The target was small ribosomal subunit protein bS6.

Target sequence: MRHYEVMVILDPDLEERAVSPLIETFLAVVRNGGGKVEKVDTWGRRRLSYEINKKPEGIYSVIDINATPDVVKELDRQLNLNESVLRTKVLRPETH

Starting nanobody, numbered sequentially along the chain: EVQLVESGGGLVQAGGSLRLSCVASGIIISNNVMAWYRQPPGNERDWVATIYRELTGYADSVKGRFTVSRDNAKNTLYLQMNSLEPEDTATYYCWDLKHNIWGQGTLVTVSS

The predicted pose of the binder on its target:
């Protein structure tokens, strides 16, 4: 088990009430793999430094998890298959 | 034309069980994010459960009591509701996130 930070940028055209349910559904990958979700922090719409699919904004969510590398890889894979997910970034803020 | 039709609602005693169905036409639900929402009398629609492929998510208030599932051959979404409480009284809606389409709703009333 290692600590990961997963940033998810979602389609800004998503209905507001869909954002948390979508994130929670993907987090089932973490729970099913024996990991733990520590925190979900959704930042709302923010301007992107460059456009993604001709969209100048995105809905940012940052997720702190403890999971195995294989679980995080599967989470990232599932997120990138969904058309409402514009981008993901997986970080290991603690690499000691 | 895309349509979602909910059914299976009704009056049930507290502690009872009900299974809701949502039959989809005009879309194939197997790769869509599908969800159940509910609207208690006089309140806004609240998220209940979501399914995407093999992944499911639940609101804290229904975790352990409700189960979302689907039958891809019948293009039908289900919500199994167990240990029902009066607070579960609401109109339940099926929702397709991709097309932003809702069904007409099915009323569930849980009496004490």
């Amino acid at each position: 088990m290692r600590h990961y930070e997963v940033m998810v940028i979602l389609d800004p055209d998503l209905e507001e009430r869909a954002v948390s349910p979508l994130i929670e559904t993907f987090l089932a990958v973490v729970r099913n793999g024996g990991g733990k979700v520590e925190k979900v922090d959704t930042w709302g719409r923010r301007r992107l430094s460059y456009e993604i699919n001709k969209k100048p904004e995105g809905i940012y969510s940052v997720i702190d998890i403890n999971a195995t590398p294989d679980v995080v890889k599967e989470l990232d894979r599932q997120l990138n298959l969904n058309e409402s997910v514009l981008r993901t970034k997986v970080l290991r803020p603690e690499t000691h | 034309e895309v349509q979602l039709v909910e059914s299976g609602g009704g009056l049930v005693q507290a502690g009872g069980s009900l299974r809701l169905s949502c039959v989809a036409s005009g879309i194939i639900i197997s790769n869509n994010v599908m969800a159940w929402y509910r609207q208690p009398p006089g309140n806004e629609r609240d998220w209940v459960a979501t399914i995407y492929r093999e992944l499911t998510g639940y609101a804290d208030s229904v975790k352990g009591r409700f189960t979302v599932s689907r039958d891809n051959a019948k293009n039908t979404l289900y919500l199994q509701m167990n240990s029902l409480e009066p607070e579960d009284t609401a109109t339940y809606y099926c929702w397709d996130l991709k097309h932003n389409i809702w069904g007409q709703g099915t009323l569930v009333t849980v009496s004490s």

All structures and changes in binding were predicted by computer, and none was confirmed by measurement.

The first mutant changed the binder's Leu55 to Thr. This CDR2 leucine lay against the target's Phe26, Ala28 and Val29. With the swap present, the binder's hold was predicted to loosen greatly. No reliable bound arrangement emerged, probably because threonine was too short and polar to cover that hydrophobic patch. The starting sequence remained the working design.

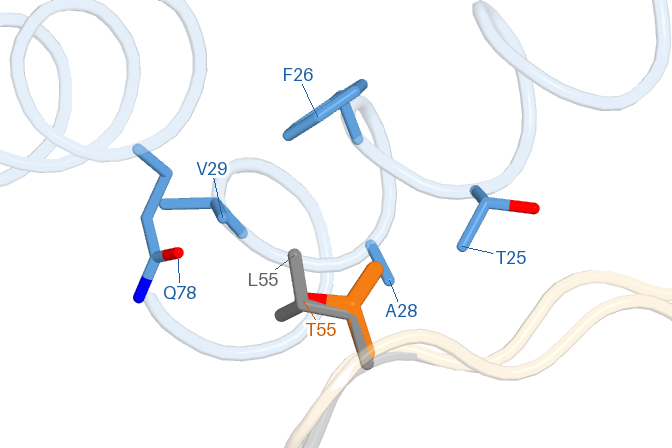
Leu55 to Thr, overlaid on the earlier pose near the target's Phe26, Ala28 and Val29, with the old side chain gray, the new one orange and target residues blue. Throughout, dashed lines are the polar contacts of just the one model drawn; the text counts only contacts that most of the models share.

In CDR3, the swap Asn100 to Gly removed a side chain that touched and hydrogen-bonded to the target's Glu15. Modelled in complex, the mutant seemed about as good a binder and was not kept. Glycine made no lasting contact, so that bond apparently contributed little here.

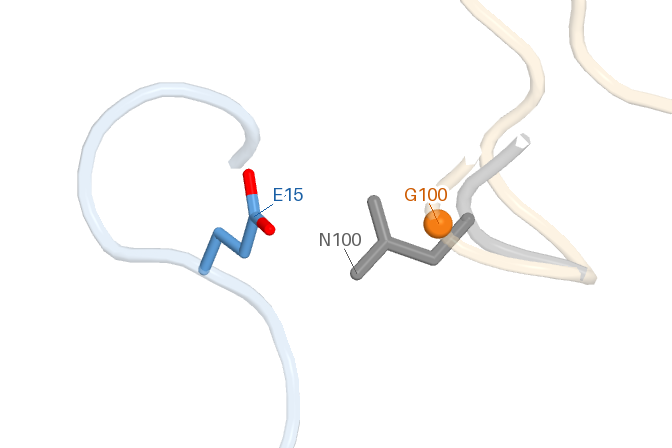
Asn100 to Gly beside the target's Glu15.

The swap Thr56 to Phe altered a CDR2 residue that only grazed the target's Thr25 and Ala28. Compared with the working design, predicted binding was about equal, and threonine stayed. The ring grazed the same residues, suggesting that its extra bulk found nothing to fill.

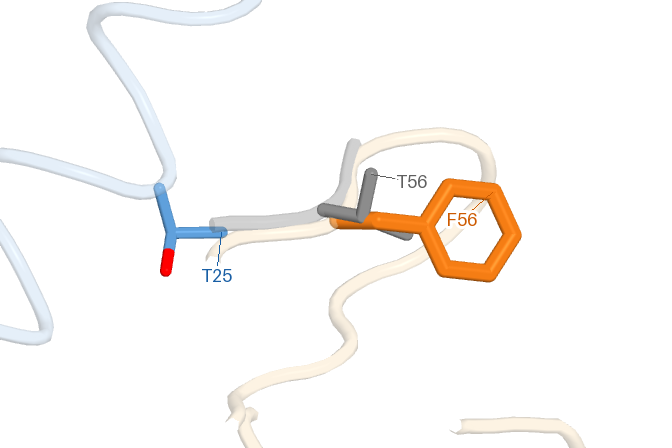
Thr56 to Phe near the target's Thr25.

One mutant combined Thr50 to Leu with Leu55 to Ile, both in CDR2. Thr50 rested on the target's Thr25, and Leu55 on Phe26, Ala28 and Val29. The pair seemed highly unfavorable to predicted binding and was dropped. The binder could not be placed with confidence. Crowding at 50 or altered branching at 55 might have been responsible, but the two could not be separated.

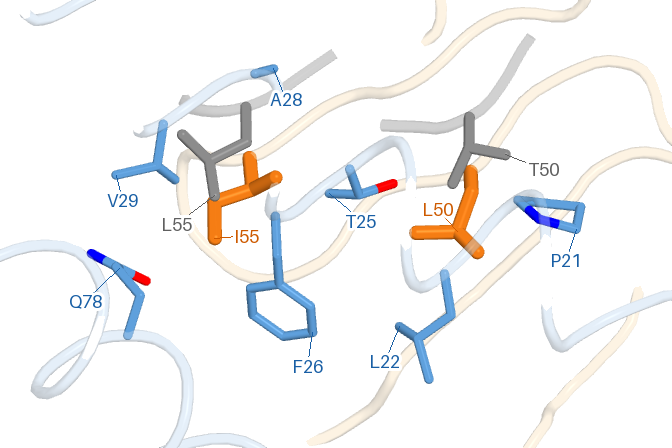
Thr50 to Leu and Leu55 to Ile near the target's Thr25, Phe26, Ala28 and Val29.

The swap Thr56 to Asp put a negative charge where the binder brushed the target's Thr25 and Ala28. The computed verdict was essentially neutral, and the swap was left behind. Contact remained marginal. A position that accepted both a ring and an acid was probably facing mostly solvent.

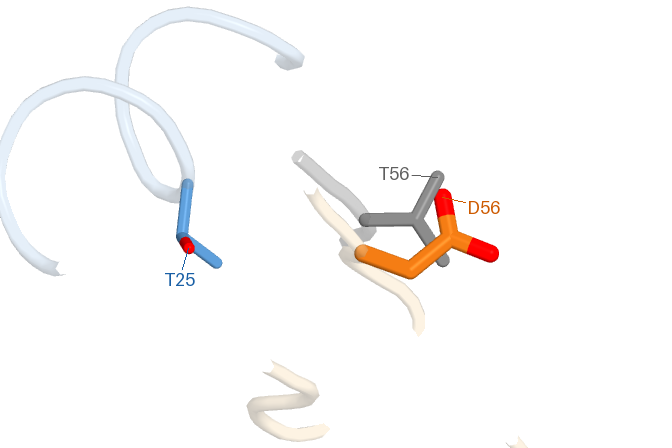
Thr56 to Asp near the target's Thr25.

The swap Thr50 to Val replaced a hydroxyl with a methyl in the residue resting on the target's Thr25. With valine present, the predicted hold stayed about the same, so threonine was retained. Valine touched the target's Pro21 as well as Thr25, while other binder residues lost contact with Leu22 and Phe26. These shifts may have cancelled out.

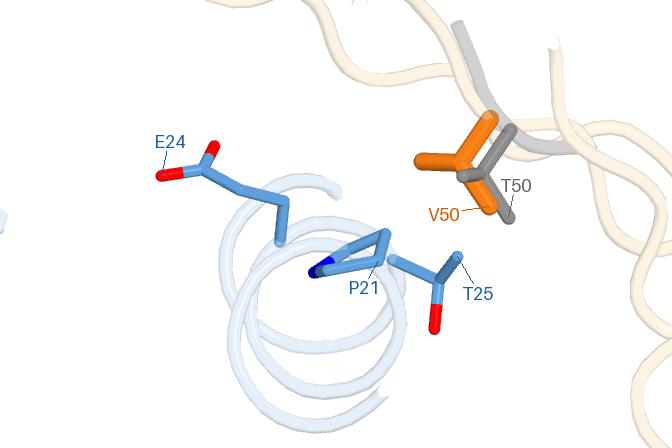
Thr50 to Val with the target's Pro21, Glu24 and Thr25.

Another mutant paired Glu54 to Arg with Leu55 to Ala. In CDR2, Glu54 just reached the target's Gln78, while Leu55 covered Phe26, Ala28 and Val29. The modelled mutant appeared a far weaker binder and was discarded. It had no dependable pose. Losing leucine's hydrophobic bulk was a plausible cause, although the charge reversal could also have mattered.

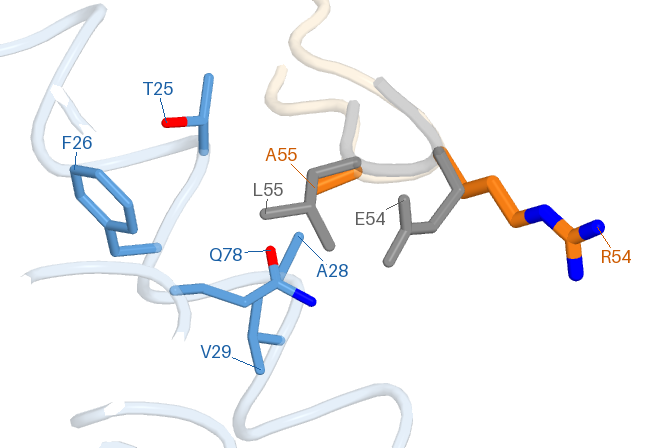
Glu54 to Arg and Leu55 to Ala near the target's Phe26, Ala28, Val29 and Gln78.

In CDR1, the swap Asn32 to His changed a residue with no consistent target contact. Set against the working design, the mutant came out ahead in predicted binding and replaced it. Histidine made no consistent contact either, so the contacts did not explain the gain.

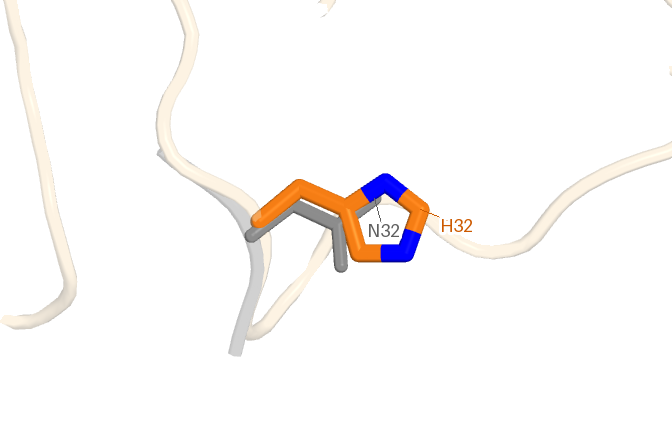
Asn32 to His, with no target residue close enough to be drawn.

The swap Leu55 to Arg changed a side chain that now lay against the target's Thr25, Phe26 and Val29. It appeared very unfavorable to predicted binding, and leucine stayed. No convincing complex formed in the model. A long, charged side chain probably suited this largely nonpolar patch no better than short, polar threonine had.

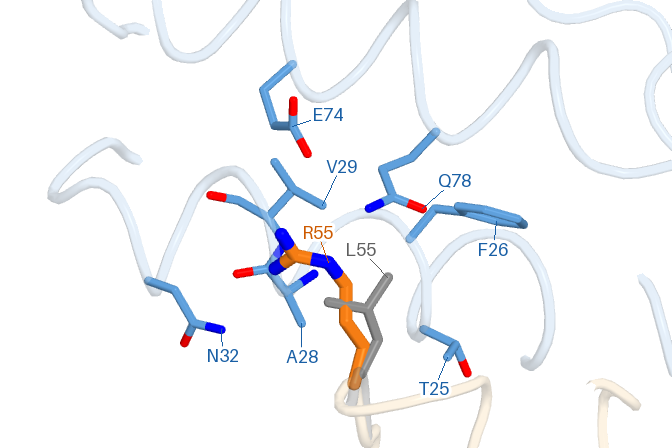
Leu55 to Arg, overlaid on the earlier pose near the target's Thr25, Phe26 and Val29.

The swap Gly57 to Ala added a methyl group where CDR2 scarcely met the target's Thr25. The computed verdict was beneficial, and Ala57 joined the working design. Alanine settled against the target's Glu24 and Thr25, and the binder's Leu97 gained contact with Leu22. The methyl probably filled a small gap and may also have stiffened the backbone.

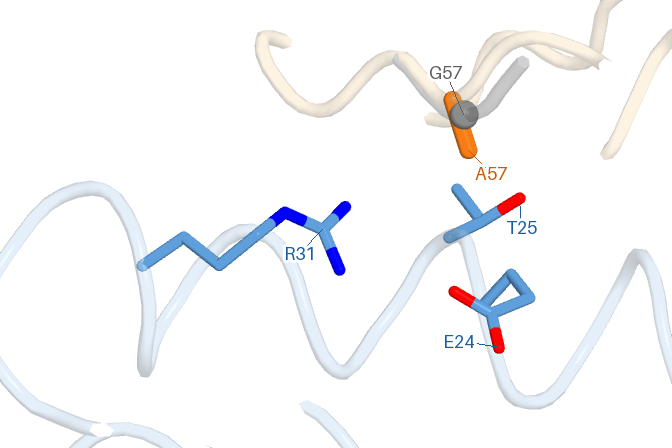
Gly57 to Ala against the target's Glu24 and Thr25.

In CDR1, the swap Val33 to Thr altered a residue resting on the target's Leu22. With threonine present, the hold was predicted to tighten, and the swap was carried forward. Thr33 kept the Leu22 contact and added a hydrogen bond to the target's Asn82. The binder's Arg53 also gained a hydrogen bond to Gln78, although Leu97 lost contacts and Lys98 lost its salt bridge to Glu83. Threonine likely helped by offering a hydroxyl within a valine-like shape.

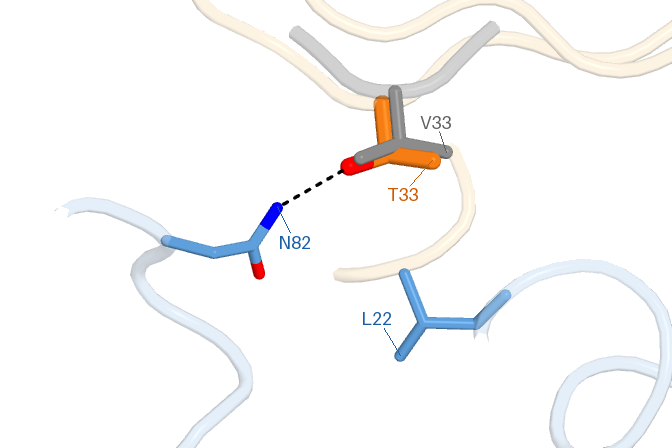
Val33 to Thr with the target's Leu22 and Asn82.

The swap Thr33 to Gln lengthened the residue that touched the target's Leu22 and bonded to Asn82. In the modelled complex, this mutant looked a much weaker binder and was set aside. Glutamine still touched Leu22 but missed the Asn82 bond, and the binder's Arg53 and Glu54 lost their hydrogen bonds to the target's Gln78. The site seemed to need a short side chain, with polarity alone being insufficient.

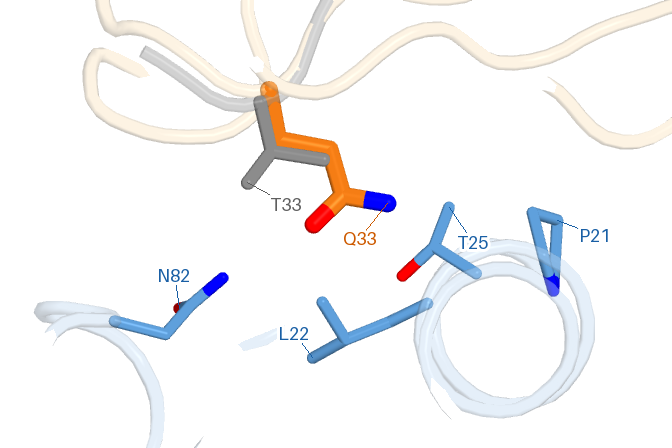
Thr33 to Gln near the target's Leu22 and Asn82.

The swap His32 to Glu changed a CDR1 residue that by now lightly touched the target's Glu83. Relative to the working design, predicted binding fell, so histidine was kept. Glutamate made no stable contact, and the binder's Lys98 lost its hydrogen bond to the Glu83 backbone. Repulsion between the two acids was a possible reason.

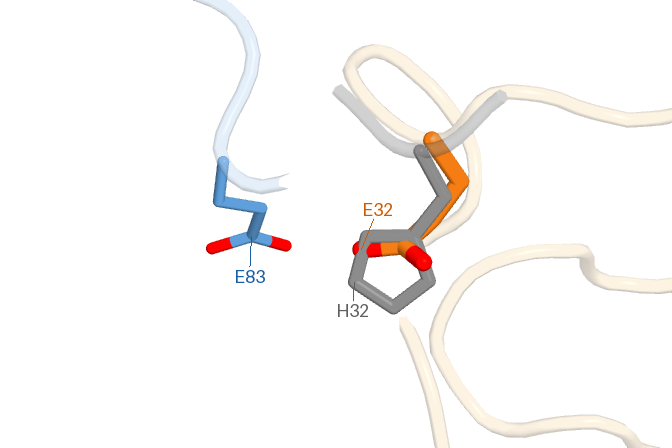
His32 to Glu near the target's Glu83.

The swap Asn100 to Thr altered the CDR3 residue hydrogen-bonded to the target's Glu15. It seemed strongly unfavorable to computed binding and was not adopted. Threonine touched Glu15 without bonding to it. The binder's Lys98 lost its salt bridge to the target's Asp11 and its bond to the Glu83 backbone, though it regained the Glu83 salt bridge. Since glycine had been tolerated in an earlier design, the missing Glu15 bond was an incomplete explanation, and threonine's branching may have distorted the loop.

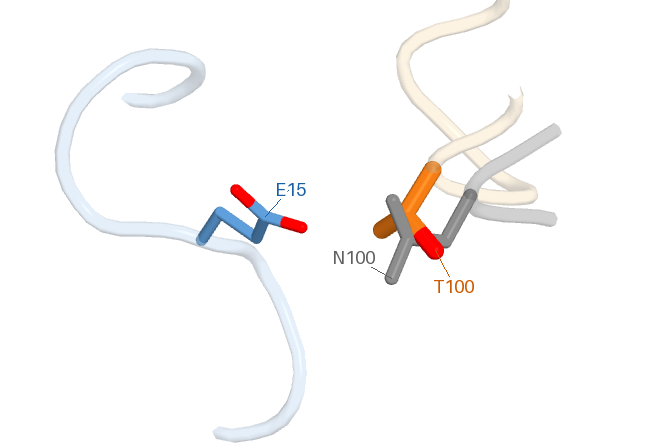
Asn100 to Thr beside the target's Glu15.

In CDR2, the swap Tyr52 to Glu replaced a ring lying against the target's Phe26 and Asn82. The predicted verdict was detrimental, and tyrosine stayed. Glutamate still touched Phe26 and hydrogen-bonded to Asn82, but the binder's Arg53 lost its bond to Gln78. The new polar contact probably could not make up for the ring's broad nonpolar face.

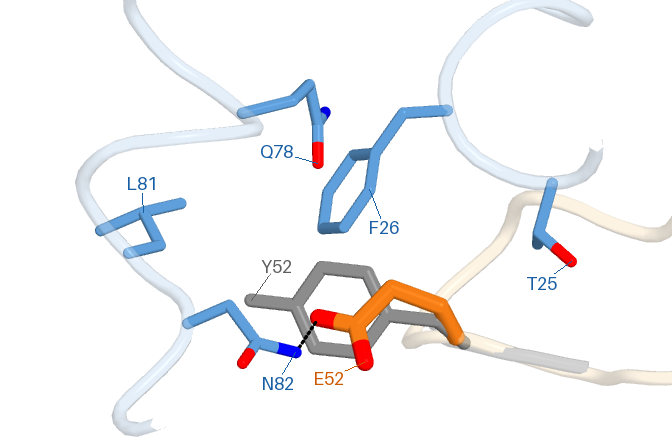
Tyr52 to Glu near the target's Phe26, Gln78 and Asn82.

The swap Ala57 to Trp put the largest side chain where a methyl met the target's Glu24 and Thr25. With tryptophan present, the hold was expected to loosen sharply, and alanine was retained. The model gave no trustworthy pose. A gap that suited a methyl presumably had no room for a double ring.

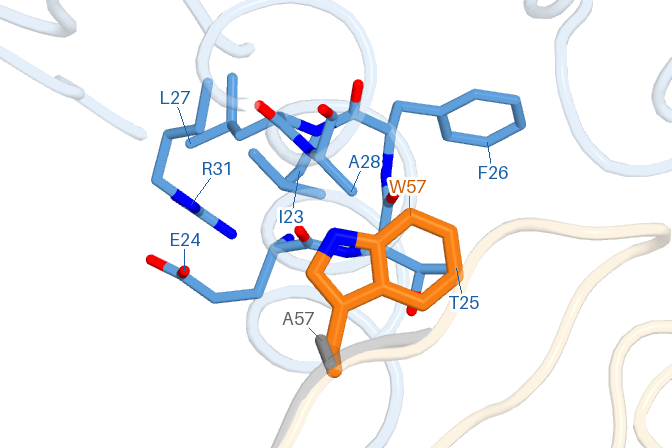
Ala57 to Trp, overlaid on the earlier pose near the target's Glu24, Thr25 and Ala28.

The swap Tyr52 to His offered a smaller, more polar ring to the target's Phe26 and Asn82, which tyrosine touched. Modelled with the target, the mutant seemed a far poorer binder and was dropped. Histidine bonded to Asn82 but lost Phe26, and the binder's Arg53 again lost its bond to Gln78. As with glutamate, hydrogen bonding seemed a poor substitute for hydrophobic surface.

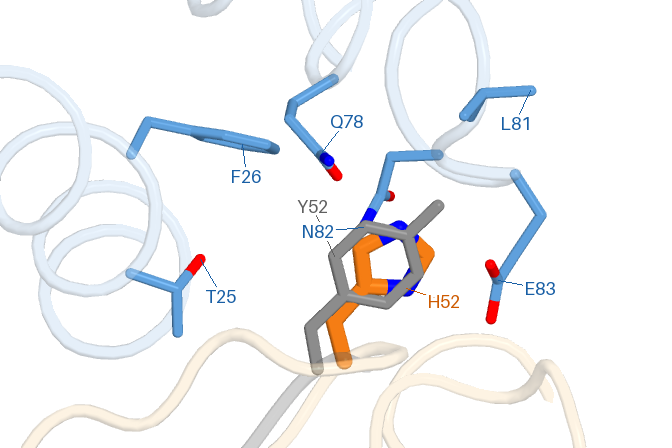
Tyr52 to His near the target's Phe26, Gln78 and Asn82.

A further mutant combined Tyr52 to Phe with His99 to Arg. Tyr52 lay on the target's Phe26 and Asn82, while His99 in CDR3 only skimmed Glu83. Compared with the working design, it was predicted to bind better, and both swaps were kept. Phe52 preserved tyrosine's contacts and added the target's Leu81, which the binder's Arg53 now touched too. Arg99 formed a salt bridge with Glu83. Better nonpolar packing and charge pairing were both plausible reasons, but neither swap was tested alone.

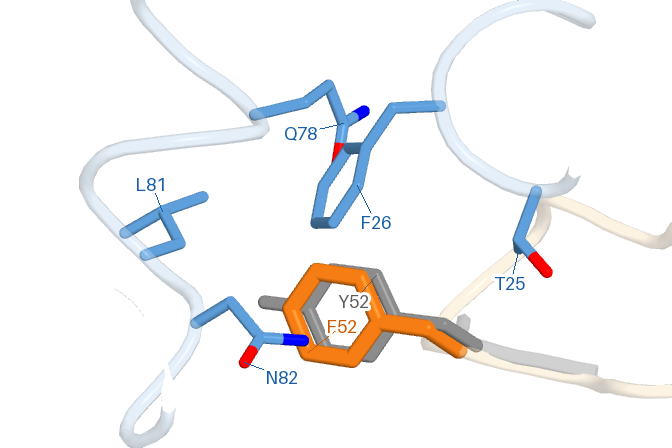
Tyr52 to Phe with the target's Phe26, Leu81 and Asn82.

That mutant was the best design overall. It carried His32, Thr33, Phe52, Ala57 and Arg99, and was predicted to bind far better than the start, with a confidently modelled interface.

Final sequence: EVQLVESGGGLVQAGGSLRLSCVASGIIISNHTMAWYRQPPGNERDWVATIFRELTAYADSVKGRFTVSRDNAKNTLYLQMNSLEPEDTATYYCWDLKRNIWGQGTLVTVSS

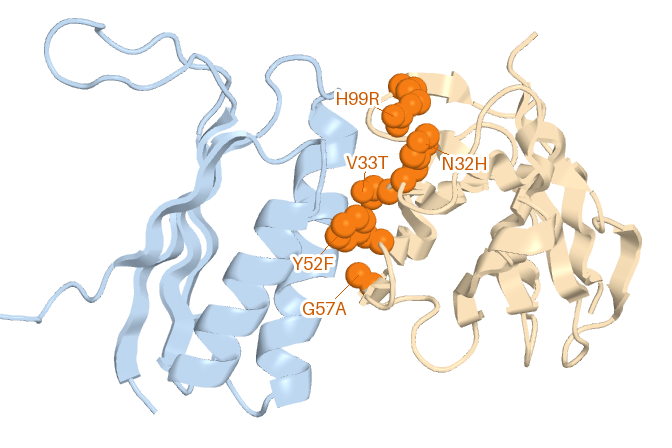
The final complex, with the target pale blue, the binder pale orange and side chains that differ from the start as orange spheres.

The predictions favored a binder that covered the target's helical surface with closely fitting side chains. They favored leucine at binder position 55, against the target's Phe26 and Val29, and a large nonpolar ring at 52, against Phe26, Leu81 and Asn82. Tighter spaces suited small residues: threonine at 33 for the target's Leu22 and Asn82, alanine at 57 for Glu24 and Thr25, and threonine or valine at 50. Histidine was preferred at 32, for unclear reasons, while 56 was tolerant.

In the final model, the binder's Lys98 and Arg99 paired with the target's acidic Asp11 and Glu83, Asn100 bonded to Glu15, and Arg53 and Glu54 bonded to Gln78. The binder's Tyr37, Trp47, Trp95, Leu97 and Trp102 covered the target's stretch from Glu15 to Glu24, but were never varied. The predictions argued against polar or charged replacements for Leu55, glutamate or histidine at 52, long or bulky side chains at 33 and 57, an acid at 32, and threonine at 100.